# Molecular recognition of a purine NTP pyrophosphatase by a minibinder

The target was a non-canonical purine NTP pyrophosphatase from the Patescibacteria group, possibly a single domain of the full protein. Enzymes of this family hydrolyze aberrant nucleotides such as inosine triphosphate.

Target sequence: MKEIIYVTGNNLKFDVAKKKIAGFGFDLVQKKLETPEIQSMDVKEVASFSAKWASDKLRKAVAVTDAGFYIEALNGFPGPFIKYINKWLTAEDILNLMRGKEDRGVEVRACLGYCEPGEEPVAFTGVSKGRLALVPAGKRTTPIDELFIPDGYDRPASEIPWEEMAKFWGEGADGTWKQLAEYLKAKDEDS

The starting binder had 64 residues, arranged in three helices and a C-terminal tail.

Starting sequence: MSKEEAIELIMKFLKEKLGIEDFSEEEVKKYLDEIEEEYPDPDDDADKKAHQFVFYLMFGNDDR

Here is the predicted structure of the unmutated complex.
């Protein structure tokens, strides 16, 4: 059974991912290891670099996960820096940045970076497209939850029945993990 | 009270939407406590707690 190190400090994400990928015959092991996160607007580059760096350091197959929130009218801001924006800005601050802008298009991008020792990294993505709300909803959450209206919906994520959140997040919460598992299964069968 | 209701909702979600049946009520409660520490819920609403759990699972910050 192939062992994959999931480099994350998020115990819930690890526990869920481990249970999901076990059905594909892979063993997921958690490692809390601070990786360099390069300053790129491309979440695929961030995740790929971190996976490569950690895989080389640990001499193991590594997965990392990252996410980004891309506002078209703001040239992709904040991109992968959503953690810092959530800490420093409110939903209202984001709306103030939109003053005078007409394009309300946004994307939420999930990314899983994977690397085996001595190899080049690969990345898997899930994309949720939508638009930025005119007023925030879902008090005392993050700006993403208060402002993101996914395609196919008429209200921000904070007001969508939580049972449906997996549906609009790139074929569910495990979309990138399923892509990884399928990639590894195909790679193993061809070798 | 509302936490107990949220646990039931979350366990249903894990089973029905993610196919995960081997989460215990104690595990779900542990994660709700962790999430509430980061995102306090002043309204004490079970549906909101379940929503925050699912959101944290999908979008929650992690340090590596």
């Amino acid at each position: 059974m192939k062992e994959i190190i999931y480099v994350t400090g998020n115990n819930l994400k690890f526990d869920v991912a481990k249970k999901k990928i076990a059905g594909f015959g892979f063993d997921l092991v958690q490692k809390k290891l601070e990786t360099p996160e390069i300053q790129s607007m491309d979440v695929k580059e961030v995740a790929s670099f971190s996976a490569k760096w950690a895989s080389d350091k640990l001499r193991k197959a590594v997965a990392v996960t990252d996410a980004g929130f891309y506002i078209e009218a703001l040239n992709g801001f904040p991109g992968p820096f959503i953690k810092y924006i959530n800490k420093w800005l409110t939903a209202e601050d984001i709306l103030n940045l939109m003053r005078g802008k007409e394009d309300r298009g946004v994307e939420v991008r999930a990314c899983l970076g994977y690397c085996e020792p001595g190899e080049e990294p690969v990345a898997f993505t899930g994309v949720s497209k939508g638009r930025l709300a005119l007023v925030p909803a879902g008090k005392r959450t993050t700006p993403i939850d208060e402002l993101f209206i996914p395609d196919g919906y008429d209200r921000p994520a904070s007001e969508i029945p939580w049972e449906e959140m997996a549906k609009f997040w790139g074929e569910g919460a495990d979309g990138t993990w399923k892509q990884l598992a399928e990639y590894l299964k195909a790679k193993d069968e061809d070798s | 009270m509302s936490k107990e209701e949220a646990i039931e909702l979350i366990m249903k979600f894990l089973k029905e939407k993610l196919g995960i049946e081997d989460f215990s009520e104690e595990e779900v409660k542990k994660y709700l406590d962790e999430i509430e520490e980061e995102y306090p819920d002043p309204d004490d609403d079970a549906d909101k707690k379940a929503h925050q759990f699912v959101f944290y699972l999908m979008f929650g910050n992690d340090d590596r």

The site on the target included a helix bearing N11, L12, D15, V16 and K19, and a helical surface bearing W162, A166 and W169. It also took in the nonpolar I82, V108 and I144, the acidic E34, E37 and D66, and a loop from K139 to T142. All structures and binding effects described here were predicted computationally, and none was measured by experiment.

## Y31H

The first design carried Y31H in the binder's second helix and was predicted to bind better than the starting sequence. The tyrosine had rested against target N11 and L12, with hydrogen bonds to the N11 backbone and to D15. Histidine gave up the backbone bond but kept the other interactions and lay more closely against D15. Nearby, binder E27 gained a salt bridge to target K19. A compact polar ring may have fitted this partly charged helix more easily. Y31H was carried forward.

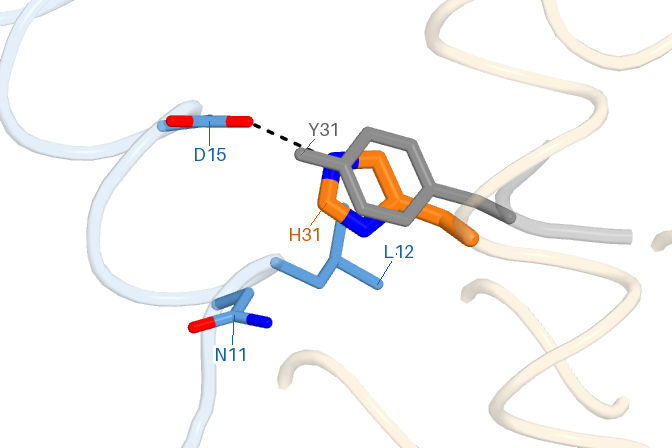
Y31H beside target N11, L12 and D15, with the old side chain in gray, the new one in orange and target residues in blue. Throughout, dashed lines are the polar contacts of just the one model drawn; only those that persist from model to model count as bonds in the text.

## A50W

A50W, in the third helix, was predicted to impair binding relative to the best design so far. Both alanine and tryptophan contacted target W162, so the added bulk found no new partner, and the neighboring binder H51 lost contact with target M165. The indole probably disturbed a fit for which a methyl group sufficed. Alanine was retained.

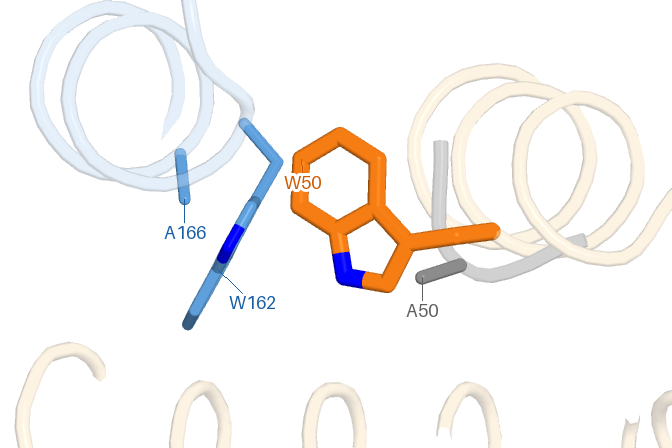
A50W with target W162 and A166.

## E34K/L57P

Predicted affinity decreased sharply with E34K/L57P, in the binder's second and third helices. Binder E34 had formed a hydrogen bond to target N11, while L57 had lain against target L12, K13 and V16. The mutant could not be placed reliably on the target, leaving no new contacts to interpret. Proline lacks an amide hydrogen and may have distorted the third helix, but its effect could not be separated from the charge reversal. Neither mutation was kept.

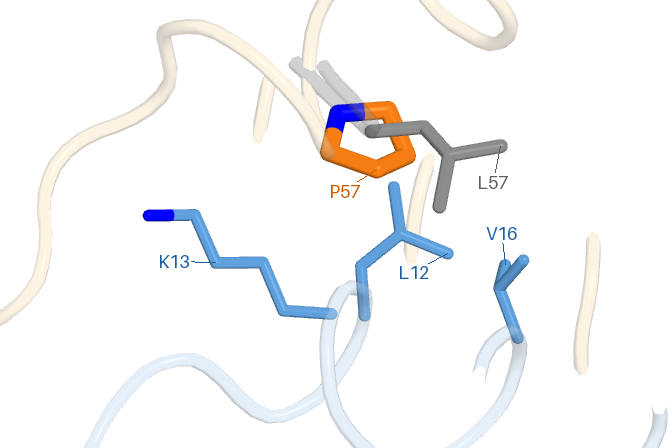
L57P with target L12, K13 and V16.

## L18F

The design with L18F, at the end of the first helix, was predicted to bind worse and was set aside. Leucine had only grazed target V16, K20 and D174, whereas phenylalanine made fuller contact with K20, G170 and D174. More contact thus brought no benefit, and the interactions alone did not explain the decline.

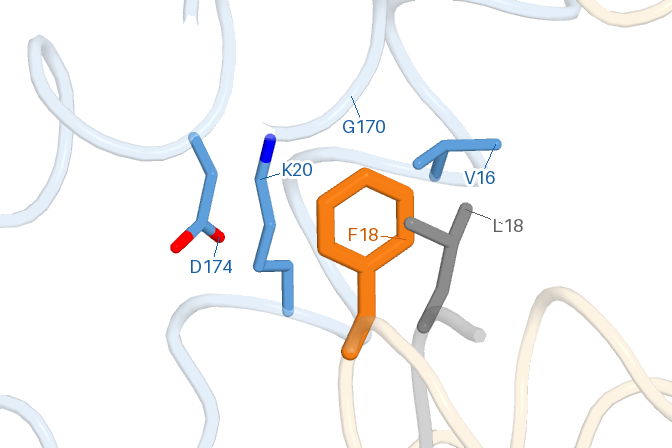
L18F among target V16, K20, G170 and D174.

## D22K/F23M

Together, D22K/F23M in the loop after the first helix were predicted to destabilize the complex. Binder D22 had contacted target K19 and bonded to it through the backbone, but lysine scarcely reached it. Methionine preserved the contacts of F23 with target D15 and K19 while losing V16. Either repulsion between lysines or loss of the broad aromatic face could have been responsible. Both mutations were discarded.

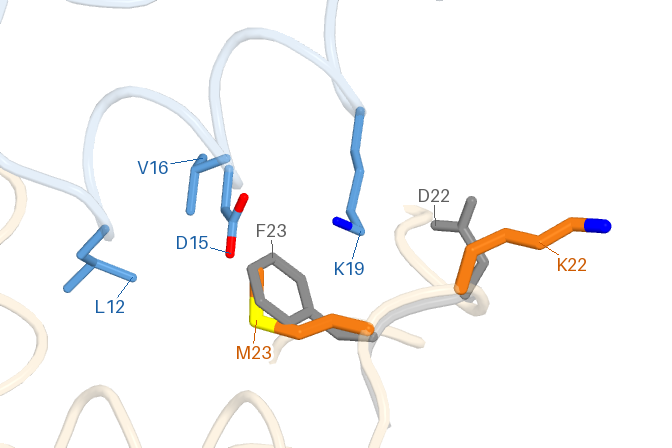
D22K/F23M with target L12, D15, V16 and K19.

## F53V

Predicted affinity fell with F53V in the third helix. Phenylalanine had leaned on target L12, and the shorter valine made only glancing contact. The position appeared to need enough reach to cover that leucine, although valine's lower helix propensity may also have mattered. F53 stayed.

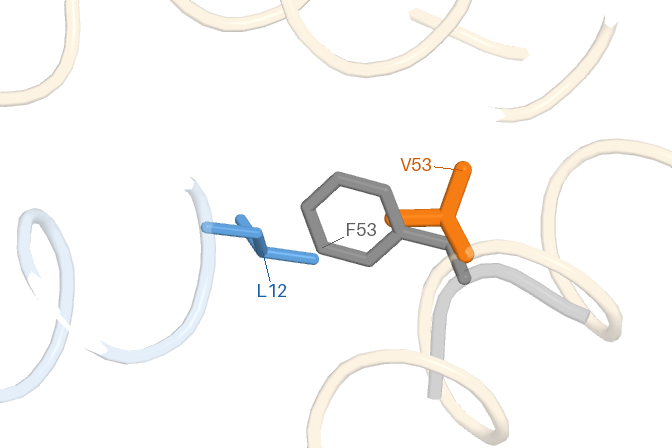
F53V opposite target L12.

## H51Y

H51Y, also in the third helix, was predicted to impair binding. In the best design so far, histidine formed a hydrogen bond to target D145 and touched W162 and M165. Tyrosine kept these partners and added a hydrogen bond to target W169, so the contacts offered no obvious cause. The longer side chain may have been harder to accommodate, and it was not adopted.

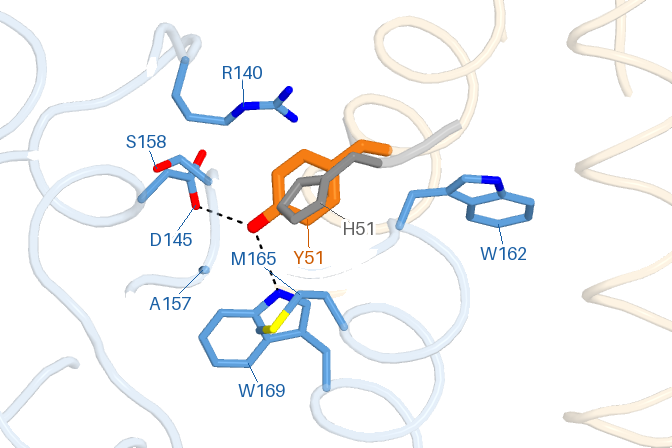
H51Y with target residues including D145, W162, M165 and W169.

## H51F/N61S

A design combining H51F with the tail mutation N61S was predicted to bind worse. Phenylalanine still met target W162 and M165 but could not form the hydrogen bond to D145. Serine gained a backbone hydrogen bond to target N10, which asparagine had only brushed. Together with H51Y, the result suggested a preference for a small polar ring at binder position 51, though N61S may have contributed. The pair was dropped.

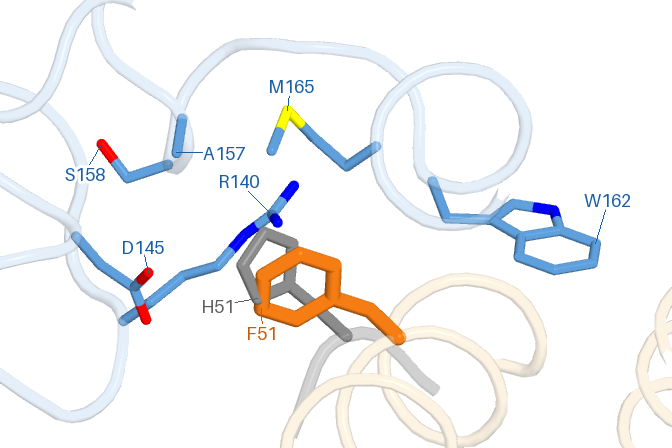
H51F with target residues including D145, W162 and M165.

## Q52M/D63R

Q52M/D63R, in the third helix and tail, was predicted to stabilize the complex. Binder D63 had placed a negative charge near target E34 and E37. Arginine removed that conflict, lay along E37 and formed a hydrogen bond to target T35. Meanwhile, methionine settled against target T142, where glutamine had made only marginal contact with T141. Relief of charge repulsion was a plausible explanation, although this design did not separate the two contributions. Both mutations joined Y31H in the best design so far.

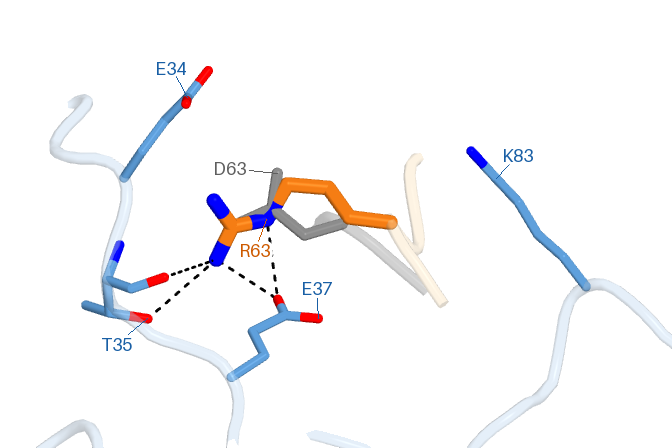
D63R with target E34, T35, E37 and K83.

## H31W

Introducing H31W into the second helix decreased predicted affinity. Tryptophan maintained the hydrogen bond to target D15 and the contact with L12, but lost N11. Binder L18 and I20 also lost their interactions with target K20. Since histidine had now fared better than both tyrosine and tryptophan, a smaller ring seemed to suit the position, and H31 was kept.

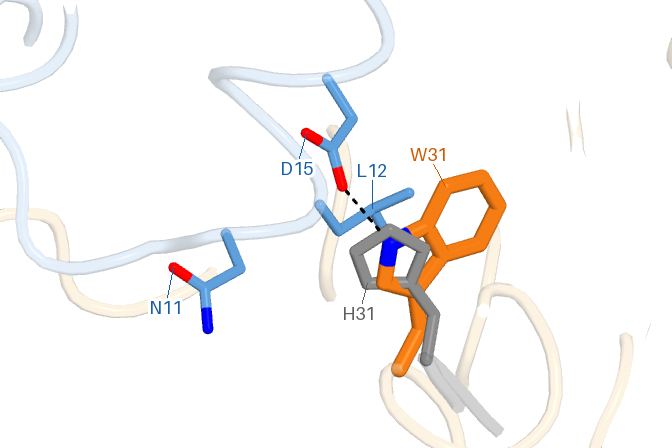
H31W beside target N11, L12 and D15.

## I20L

I20L, in the loop after the first helix, was predicted to improve binding. Isoleucine had contacted target V16, K19 and K20, while leucine lay against D15 and K19. The surrounding interactions changed too: the backbone hydrogen bond to target K19 passed from binder D22 to G19, binder F23 reached target L12, and binder E27 bonded to target N11. Moving the side-chain branch apparently let the loop sit more favorably, despite losses such as the contact between binder L9 and target W162. I20L was carried forward.

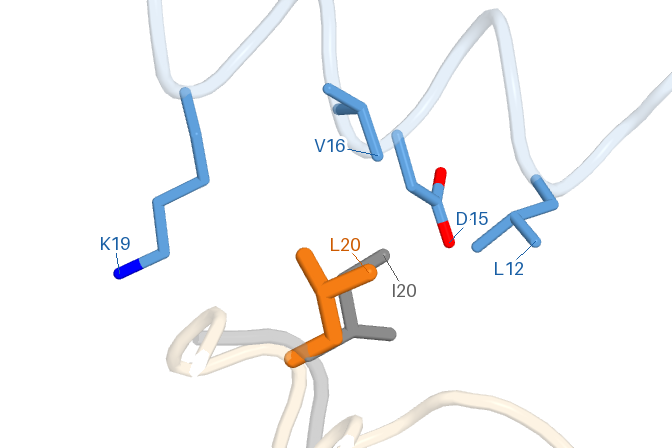
I20L with target L12, D15, V16 and K19, the old binder superimposed on the new pose.

## L18Y

With L18Y in the first helix, the binder was predicted to bind far worse. Leucine had been at the fringe of target V16 and K19. Tyrosine engaged target K20, and the binder shifted, losing the G19 bond to target K19 and the F23 contact with target L12. As phenylalanine had also been unfavorable, an aromatic ring here may have interfered with the seating of the adjacent loop. Leucine remained.

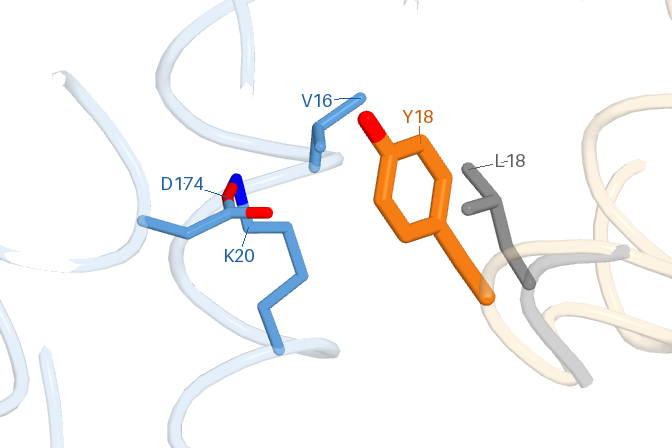
L18Y with target V16, K20 and D174, the old binder superimposed on the new pose.

## R63A

The tail mutation R63A was predicted to destabilize the complex severely and was rejected. In the best design so far, R63 formed salt bridges with target E34 and E37 and a hydrogen bond to the T35 backbone. Alanine supplied none of these and merely skimmed target E37, K83 and Y84. This single mutation suggested that arginine contributed attraction of its own, beyond removing an unfavorable aspartate.

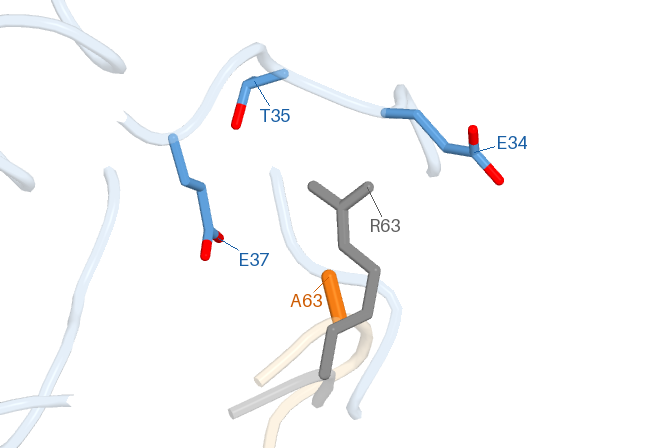
R63A with target E34, T35 and E37.

## R63H

R63H likewise caused a large decrease in predicted affinity. Histidine hardly reached target E37 and K83 and reproduced neither the salt bridges nor the bond to T35. Shorter and mostly uncharged at neutral pH, it appeared unable to replace a long cationic side chain among these carboxylates. R63 was retained.

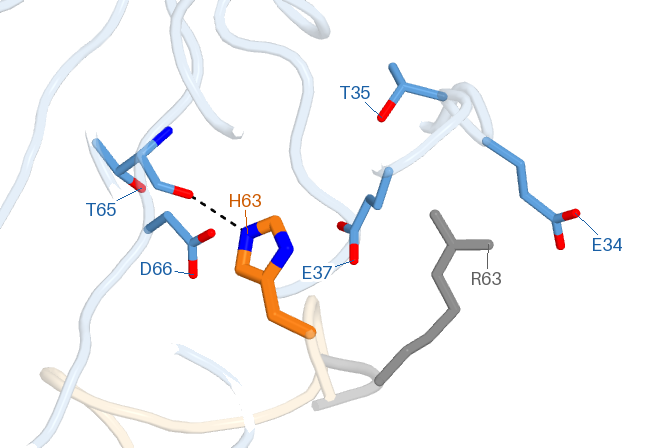
R63H with target E34, T35, E37, T65 and D66.

## R64Q

At the binder's C-terminus, R64Q was predicted to impair binding greatly. Arginine had formed salt bridges with target E37 and D66, rested against P80 and F81, and made hydrogen bonds to the backbone of P80, I82 and K83. Glutamine was left with a faint contact to target G9, and the binder moved. R64 therefore seemed to anchor the tail in a way that a neutral amide could not, and it was preserved.

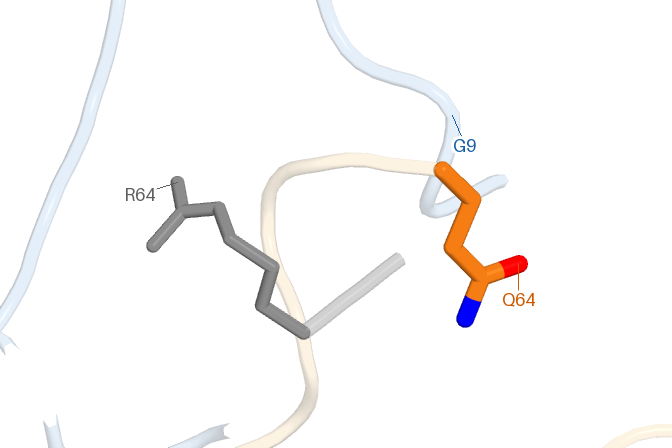
R64Q with target G9, the old binder superimposed on the new pose.

## L20Y/K48F

The L20Y/K48F design, altered in the first loop and third helix, was predicted to bind much worse. Tyrosine contacted target V16 and K20 in place of D15 and K19, and binder G19 lost its bond to K19. Phenylalanine stayed against target T141 but forfeited the lysine's contact with R140, including a hydrogen bond to its backbone. Either change could have been costly, and neither was kept.

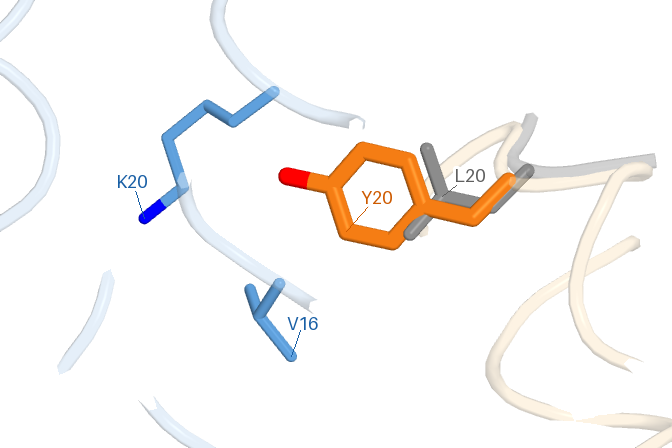
L20Y with target V16 and K20, the old binder superimposed on the new pose.

## F55N

Predicted affinity dropped steeply with F55N in the third helix. Phenylalanine had nestled among target I82, I144 and W169. Asparagine exchanged these contacts for a hydrogen bond to target D145, which probably could not repay the loss of buried nonpolar surface. The distant contacts of binder G19, L20 and F23 also changed, as they had with R63A and R63H, so the effect may not have been purely local. F55 was retained.

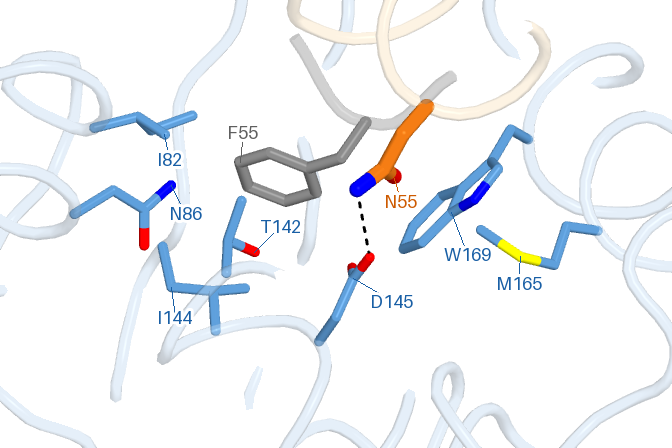
F55N with target residues including I82, I144, D145 and W169.

## The final design: I20L/Y31H/Q52M/D63R

The best design overall carried I20L/Y31H/Q52M/D63R. It was predicted to bind far better than the starting binder, and its interface was modelled with confidence.

Final sequence: MSKEEAIELIMKFLKEKLGLEDFSEEEVKKHLDEIEEEYPDPDDDADKKAHMFVFYLMFGNDRR

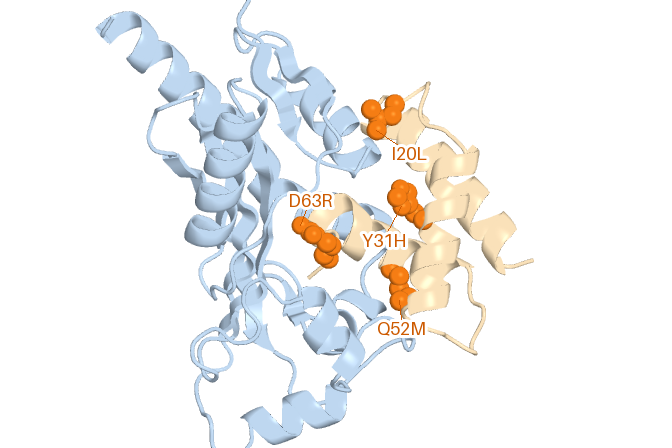
The final complex, with the target in pale blue, the binder in pale orange and the side chains changed by I20L/Y31H/Q52M/D63R as orange spheres.

## What the target favored in a binder

The predictions favored arginine at binder positions 63 and 64, where long cationic side chains met target E34, E37 and D66. They also favored a hydrophobic face on the third helix, with F55 against target I82, I144 and W169, and F53 against target L12. Beside target W162, a small A50 and a compact, polar H51 were preferred. Binder F59 made extensive contacts but was never varied, and M52 and K48 were examined only in paired mutations, so their individual importance remained uncertain.

Along the target helix from N11 to K19, the predictions favored leucine at binder position 20. Histidine was the preferred ring at position 31, although it was no longer among the direct contacts in the final complex.

The changes to avoid, on these predictions, were removing positive charge from the tail, shortening F53, making position 55 small and polar, and adding aromatic bulk at positions 18, 31, 50 or 51. Proline within the third helix was also suspect. An extra contact or hydrogen bond was no guarantee of higher predicted affinity, which appeared to depend more on matching charge and size to each part of the site.